Engineer: The target is the [ribosomal protein bS18]-alanine N-acetyltransferase from Burkholderiales: MPMLDTPTTHPQALADAAGEVIDRILTDADIPEVTAMERLACAHPLHAWTDDNYRSSLRAGYWARVRCDAATGRIVAVCVAMDGVDEVHLLNIAVAREQHGQGHAQALLRALYARCQQHRAEALWLEVRPSNQRARALYLREGFVDIGVRKHYYPAATGREDAVVMRREICASDPSEAPHALD

The starting design is a 72-residue minibinder: EDLFEKAKKLAKEAYRTFLLDYDPEAFEKIKKEYEELLEEVKKSGDEEEYKKAKRFFKFMENYFQFIKQLQQ

Predicted structure:
């Protein structure tokens, strides 16, 4: 069923209101809302993180953030990353489906670049499904480059899907708080 | 060579080993070597370096488990 515009607001008005967001630490209380949002945003259930994935990440002390609509408190995006030795690894990033194209993932990446600088990391690493063309396009625009392929890395409906391993160099000049201007 | 710097190098090697190639045998060899280095760092008496070296070890274990779960 195709999604229709909401009858109560203009898309432009929603974009203006959504431009007022709050980024904050993800907590255990947020997990049910985050997983519900992610399941609705993913193309396939196997792609979405579970409650246990989020709980174990928080228990491990990983960097975990949500973006919330300032007016309603609704979670519109989430990001989880793990500090390494001289690197940081992006483990998961998701944006509510109706909030795609609003610069939320880019804003979370920019916050993560600031984390990398704070950690004195040389690089930010991630894996991405080749089939996730939207995420790959964003990562390429953000300066990530392909490093290699991990064969049969992700579960898929028919067998397994490879992962593209990507890396971004971290520089002192990186934008850290330029939220949605770049998409 | 500084024991702590050697530990950092080895932890990075372990991480890099699993970034591009899934090689659990190579990981176990590096992990075993790291465990020996960790004891040497502990004997050196520098508590802060020992705490950091322990965090790098935990990072290696966490990353290995993360990749292993995705492989299954």
């Amino acid at each position: 069923m195709p999604m229709l515009d909401t009858p109560t607001t203009h898309p432009q008005a929603l974009a203006d209101a959504a431009g007022e967001v709050i980024d904050r630490i993800l907590t255990d209380a947020d997990i049910p809302e985050v997983t519900a949002m992610e399941r609705l945003a993913c193309a396939h259930p196997l792609h979405a993180w579970t409650d246990d994935n989020y709980r174990s990440s928080l228990r491990a002390g990983y960097w975990a953030r949500v973006r919330c609509d300032a007016a309603t408190g609704r979670i519109v995006a989430v990001c989880v990353a793990m500090d390494g030795v001289d690197e940081v690894h992006l483990l998961n990033i998701a944006v509510a489906r109706e909030q795609h194209g609003q610069g939320h993932a880019q804003a979370l990446l920019r916050a993560l670049y600031a984390r990398c600088q704070q950690h004195r990391a040389e690089a930010l690493w991630l894996e991405v499904r080749p089939s996730n063309q939207r995420a790959r396009a964003l990562y390429l625009r953000e300066g990530f480059v392909d490093i290699g392929v991990r064969k049969h890395y992700y579960p898929a409906a028919t067998g397994r899907e490879d992962a593209v391993v990507m890396r971004r160099e971290i520089c002192a000049s990186d934008p850290s708080e330029a939220p949605h201007a770049l998409d | 060579e500084d024991l702590f710097e050697k530990a950092k190098k080895l932890a990075k090697e372990a991480y890099r080993t699993f970034l591009l190639d899934y090689d659990p045998e190579a990981f176990e060899k590096i992990k075993k070597e790291y465990e020996e280095l960790l004891e040497e760092v502990k004997k050196s008496g520098d508590e802060e370096e020992y705490k950091k070296a322990k965090r790098f070890f935990k990072f290696m274990e966490n990353y290995f488990q993360f990749i292993k779960q995705l492989q299954q």

Where do they meet?

Analyst: Binder helices 1 and 3 and the loop after helix 1 cover target strands and loops, including acidic Asp86 and Glu87, nonpolar Met82, Val85, Leu91 and Trp125, and the stretch from Arg150 to Arg160. All structures and binding outcomes here are model predictions, not measurements. Each step is compared with the working design, the best so far.

Engineer: Take Y15T and I67Q. Binder Tyr15 touches target Glu87 and hydrogen-bonds to His89; binder Ile67 rests against target Arg150 and Tyr153.

Analyst: This is a better predicted binder and becomes the working design. Thr15 only grazes Glu87, while Gln67 hydrogen-bonds to Arg150 and Tyr153. An amide plausibly suits those polar neighbors, though either change could be responsible.

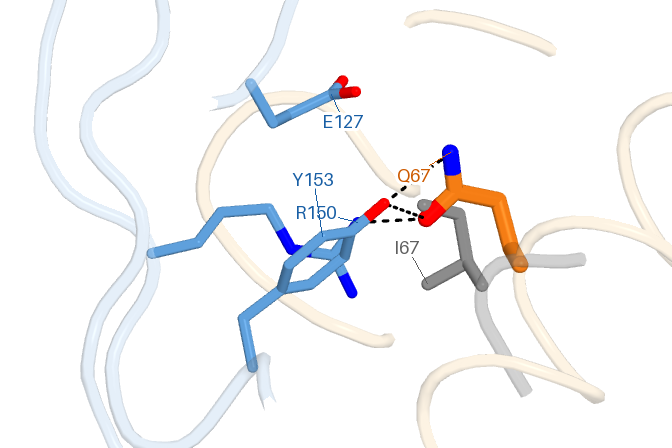
I67Q beside target Arg150 and Tyr153, with the old side chain gray, the new one orange and target residues blue. In every panel, a dashed line is a polar contact in that particular model; only those that persist from model to model count as bonds in the text.

Engineer: What about F59L and Y63L? In helix 3, Phe59 covers target Met82 through Val85 and His89, and Tyr63 meets Met82 and His89.

Analyst: The pair ranks lower. Leu59 keeps only Asp83 and Gly84, and Leu63 only Met82. Leucine probably covers this surface less well than the rings.

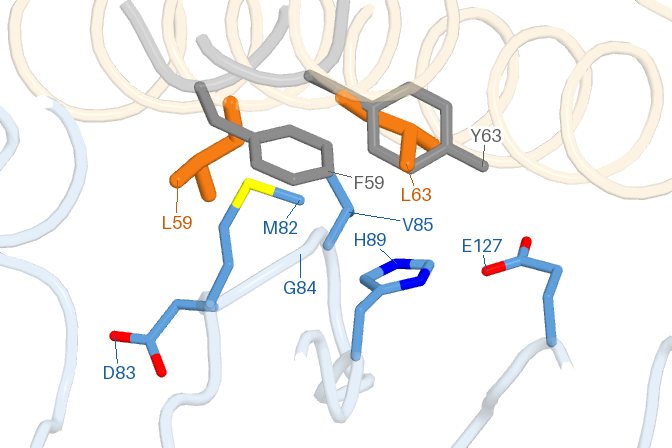
F59L and Y63L near target Met82, Gly84 and His89.

Engineer: And K8R with N62F? Binder Lys8 touches target Val85 and salt-bridges to Asp86; binder Asn62 touches target Tyr62.

Analyst: Predicted affinity is far lower. Arg8 bridges to Asp86 and Glu122, but Phe62 shifts to target Trp49 and Asn53, and binder Arg16 loses its bridge to Glu87. The bulkier pair may unsettle the fit.

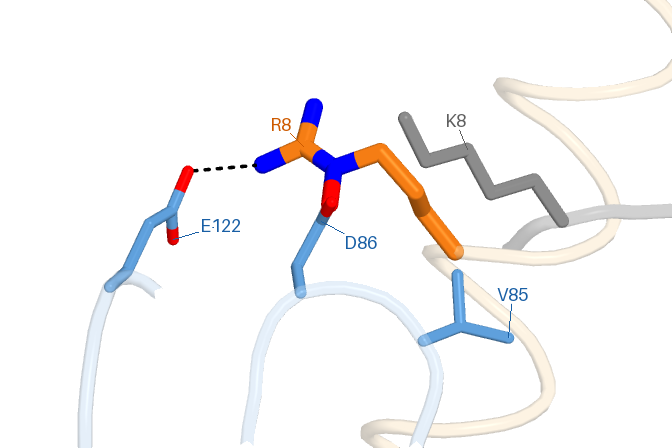
K8R with target Val85, Asp86 and Glu122.

Engineer: Try F59A and Q71F. Phe59 covers the same patch, and binder Gln71 has a backbone hydrogen bond with target Arg160.

Analyst: The calculation disfavors them. Ala59 reaches only Gly84, and Phe71 trades its bond for contact with Arg150 and Tyr153, which apparently cannot compensate.

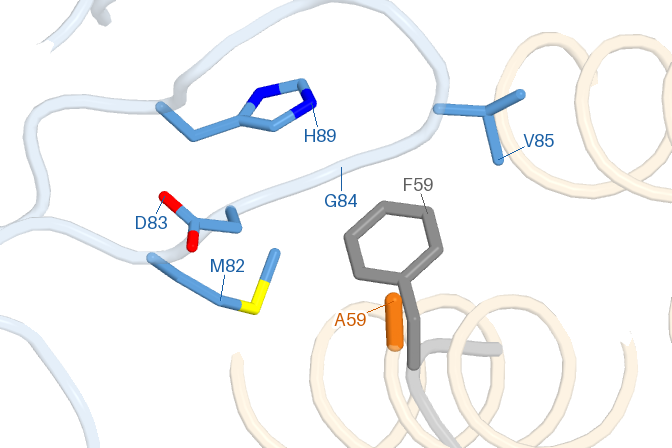
F59A against target Met82 through Val85 and His89.

Engineer: R16W and L70P? Binder Arg16 pairs with target Glu87; binder Leu70 touches target Tyr153 and makes a backbone bond with Arg160.

Analyst: These are expected to reduce affinity sharply, and the binder can no longer be placed reliably. Tryptophan removes a charge, and proline probably distorts helix 3.

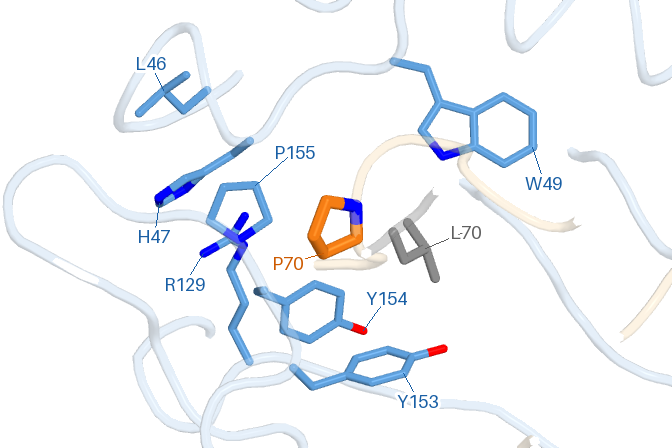
L70P laid onto the earlier design's pose, near target Tyr153 and Tyr154.

Engineer: Consider F66Y and L70M. Binder Phe66 lies against target Trp49 and Leu91, and Leu70 against Tyr153.

Analyst: The variant ranks higher, and both changes carry forward. Tyr66 meets Met82 and Leu91. Met70 keeps the Arg160 bond and adds target Tyr154, perhaps because its flexible chain fits along aromatic rings.

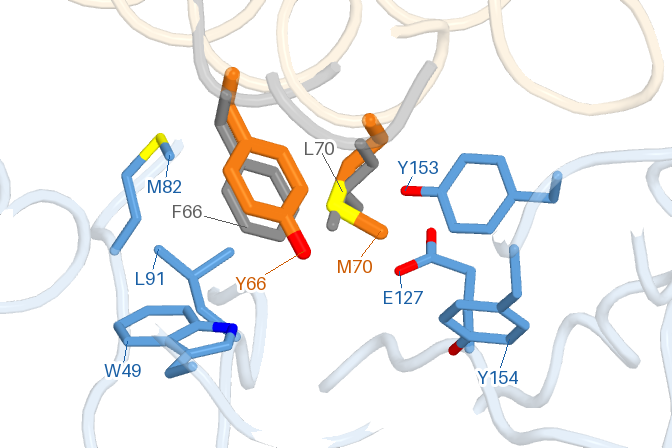
F66Y and L70M among target Met82, Leu91, Tyr153 and Tyr154.

Engineer: How about K8G and L20A? Lys8 meets target Val85 and Asp86, and the binder's loop residue Leu20 covers target Gly148, Val149 and Val165.

Analyst: That makes a much poorer predicted binder, with no dependable placement. Removing a salt bridge and a nonpolar anchor together is the likely cause, and glycine may loosen helix 1.

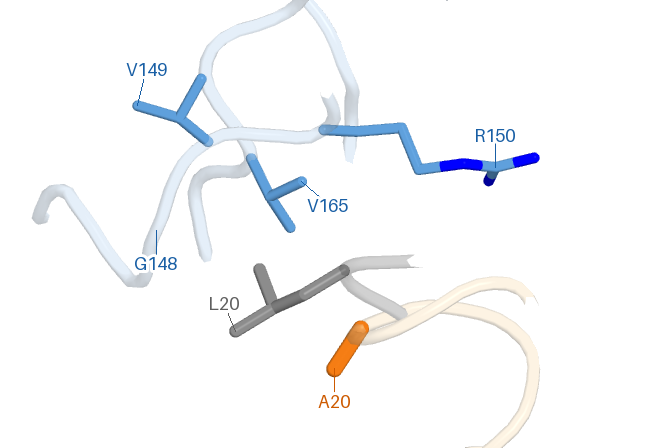
L20A laid onto the earlier design's pose, by target Gly148, Val149 and Val165.

Engineer: Q67G and M70G? Gln67 bonds to target Arg150, while Met70 engages Tyr153, Tyr154 and Arg160.

Analyst: They rank far lower. The glycines hardly reach the target, and they probably weaken the end of helix 3 too.

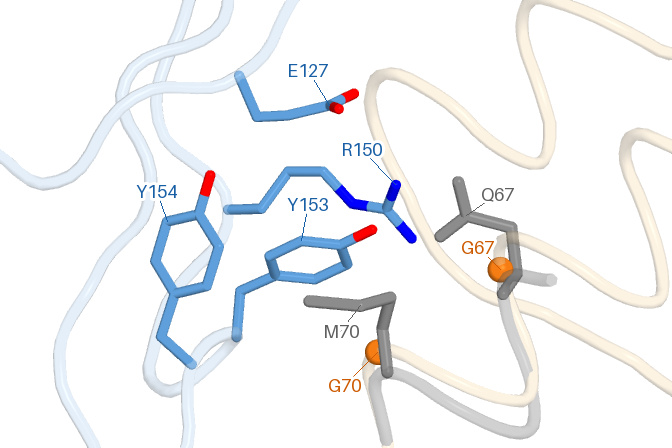
Q67G and M70G facing target Arg150, Tyr153 and Tyr154.

Engineer: What of T17I and F56H? Binder Thr17 has no stable target contact, and binder Phe56 sits against target Val85.

Analyst: The calculation strongly disfavors this pair. His56 still meets Val85, and Ile17 makes no lasting contact. A few contacts shift elsewhere, but they don't explain so large a drop.

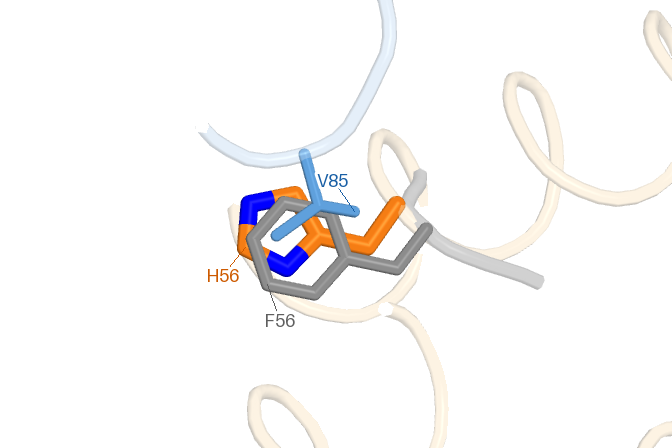
F56H beside target Val85.

Engineer: Now F59K and Y66F. Phe59 spans target Met82 through Val85 and His89; Tyr66 touches Met82 and Leu91.

Analyst: Predicted affinity is about level, so the working design stays. Lys59 lies along Asp83 to Val85 and hydrogen-bonds to the Gly84 backbone, while Phe66 returns to Trp49 and Leu91. Lysine's long chain and extra bond may substitute for the ring.

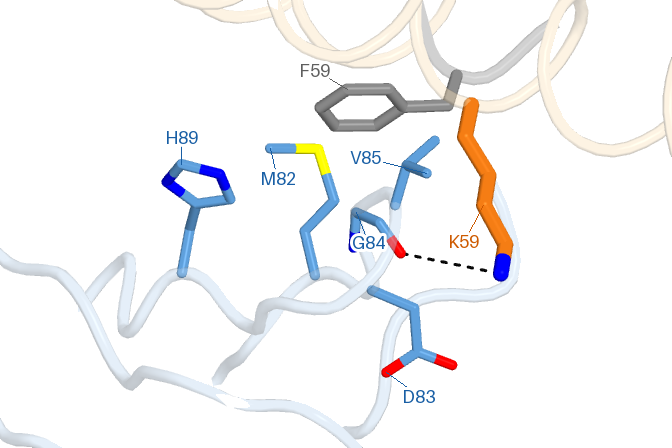
F59K along target Asp83, Gly84 and Val85.

Engineer: And F59N with Q71S? Phe59 is as before, and Gln71 now hydrogen-bonds to target Arg150.

Analyst: This is a poorer predicted binder. Ser71 keeps that bond. Asn59 touches Met82 and bonds to the Asp83 backbone but leaves Gly84 and Val85, suggesting that a hydrogen bond alone cannot replace coverage.

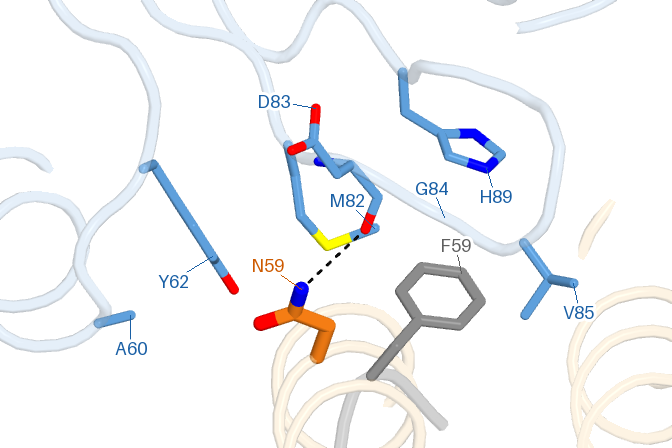
F59N near target Met82, Asp83 and Val85.

Engineer: Take R55M and F56H. Binder Arg55 has no regular target partner, and Phe56 touches target Val85.

Analyst: They are expected to enhance affinity and join the working design. Met55 makes no stable contact, and His56 stays on Val85. Binder Lys12 gains a bridge to target Glu122, Arg16 reaches target Trp125, and Phe59 exchanges Met82 and His89 for target His119. The benefit may be indirect. Since F56H also appeared in a much poorer variant, its companion change seems to matter.

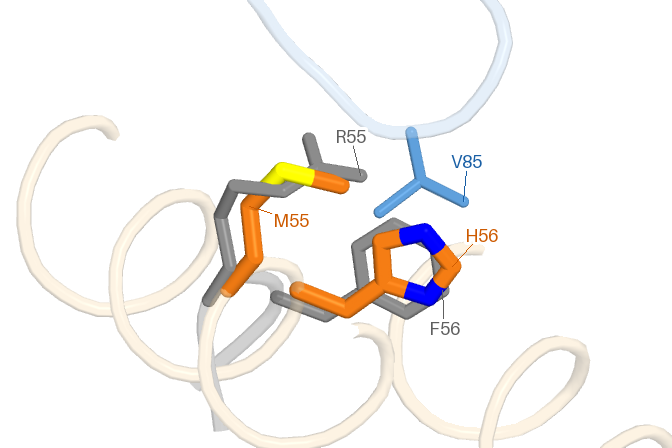
R55M and F56H, with target Val85.

Engineer: F4H and Y63K? Binder Phe4 has no lasting target contact; Tyr63 rests on target Met82 and His89.

Analyst: Predicted affinity is much lower. Lys63 keeps both neighbors, but Arg16 leaves Trp125 and Leu20 leaves Val149. Lysine may fill the space poorly, or His4 may disturb the binder's fold.

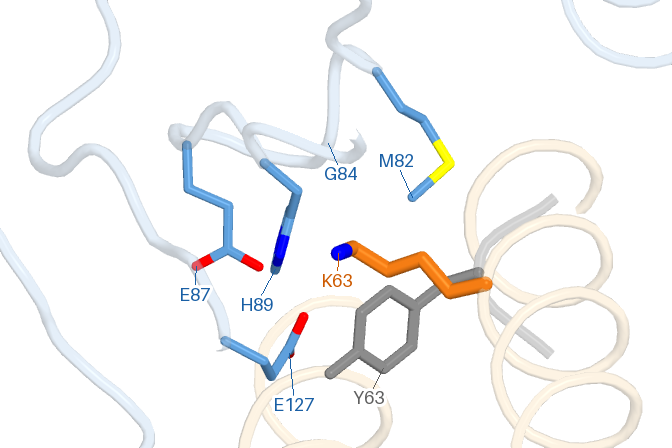
Y63K by target Met82 and His89.

Engineer: What about Y22D and F59M? The binder's loop residue Tyr22 grazes target Arg150, and Phe59 covers Asp83 to Val85 and His119.

Analyst: The result ranks far lower, although Asp22 forms a salt bridge with Arg150. Met59 keeps only Gly84 and Val85, and Leu20 leaves Gly148 and Val149. The lost packing may outweigh the bridge.

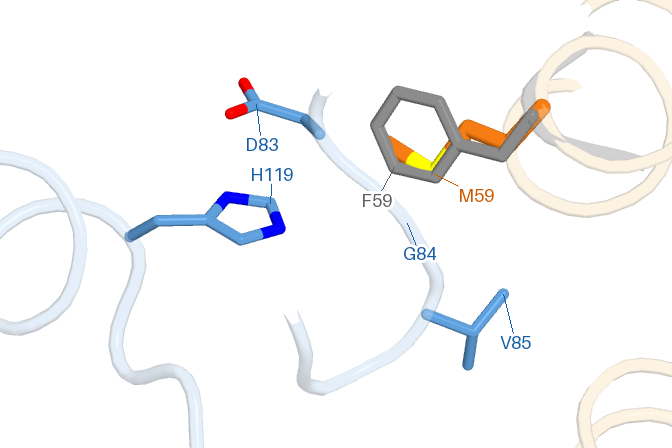
F59M with target Asp83, Gly84, Val85 and His119.

Engineer: F27Y and K52L? Neither binder Phe27, in helix 2, nor Lys52, in helix 3, consistently touches the target.

Analyst: The ranking is essentially unchanged, and neither is kept. Both new residues also lack stable target contacts, which may explain the tolerance.

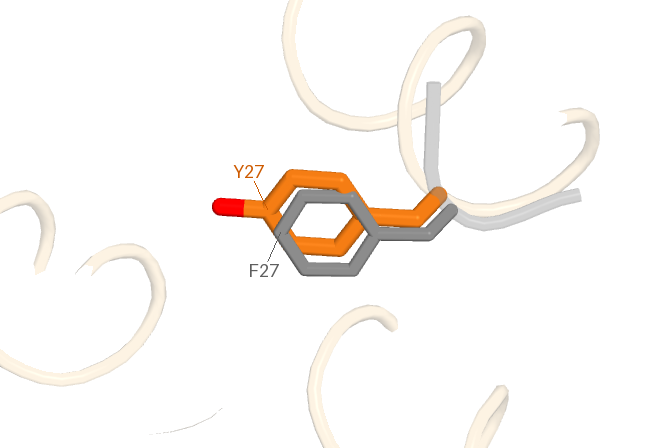
F27Y, with no target residue close enough to draw.

Engineer: Try K6Q and Y63K. Binder Lys6 makes no regular target contact, and Tyr63 meets target Met82 and His89.

Analyst: It is a far poorer predicted binder. Gln6 gains no partner. Lys63 keeps both neighbors and even hydrogen-bonds to His89, yet Arg16 and Leu20 slip as before. Two large drops sharing Y63K suggest that the ring matters.

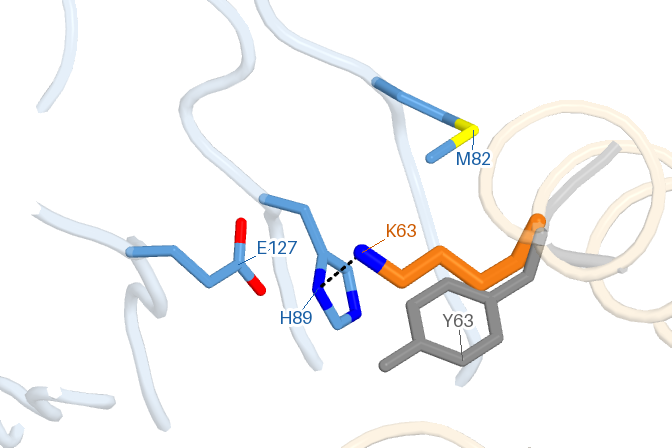
Y63K among target Met82, His89 and Glu127.

Engineer: And K8E with L19R? Lys8 touches target Val85 and bridges to Asp86; binder Leu19 lies against target Trp125.

Analyst: Both together are strongly disfavored by the calculation. Glu8 loses the bridge and is probably repelled by Asp86. Arg19 keeps Trp125 and pairs with Glu87, while Arg16 loses both, so the new bridge seems merely to displace an old one.

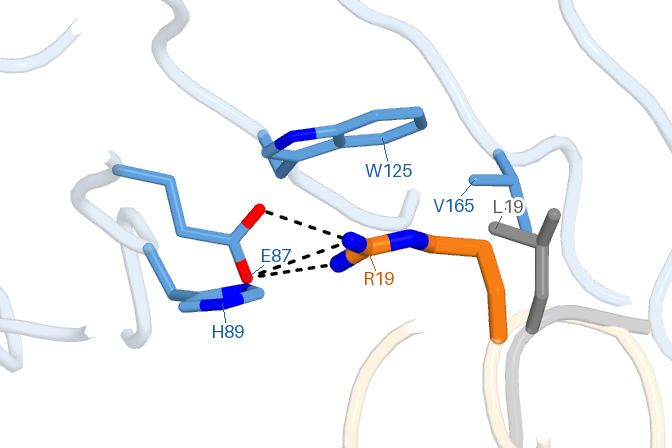
L19R near target Glu87 and Trp125.

Engineer: Which design comes out best?

Analyst: The one carrying Y15T, R55M, F56H, F66Y, I67Q and L70M, which ranks far above the start and has a confidently predicted interface: EDLFEKAKKLAKEATRTFLLDYDPEAFEKIKKEYEELLEEVKKSGDEEEYKKAKMHFKFMENYFQYQKQMQQ

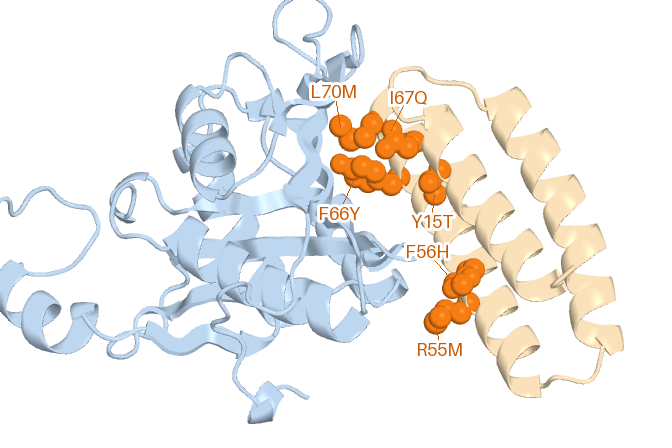
The final complex, target pale blue and binder pale orange, with side chains that differ from the start as orange spheres.

Engineer: So what does this target want?

Analyst: The predictions favor positive binder residues at 8, 12 and 16, facing target Asp86, Glu122 and Glu87, and leucines at 19 and 20, against target Trp125 and Val149. On helix 3, they favor rings at 63 and 66, by target Met82, His89 and Leu91, and broad coverage of target Asp83 to Val85 from position 59, by phenylalanine or possibly lysine. The best design also pairs Met55 with His56, bonds Gln67 to target Arg150 and Tyr153, and lays Met70 along target Tyr153 and Tyr154.

Changes came in pairs, so individual roles are inferred. Still, the predictions argue against glycine or proline at helical contacts, negative charge at 8, lysine at 63, short side chains at 59, and new salt bridges that cost existing contacts.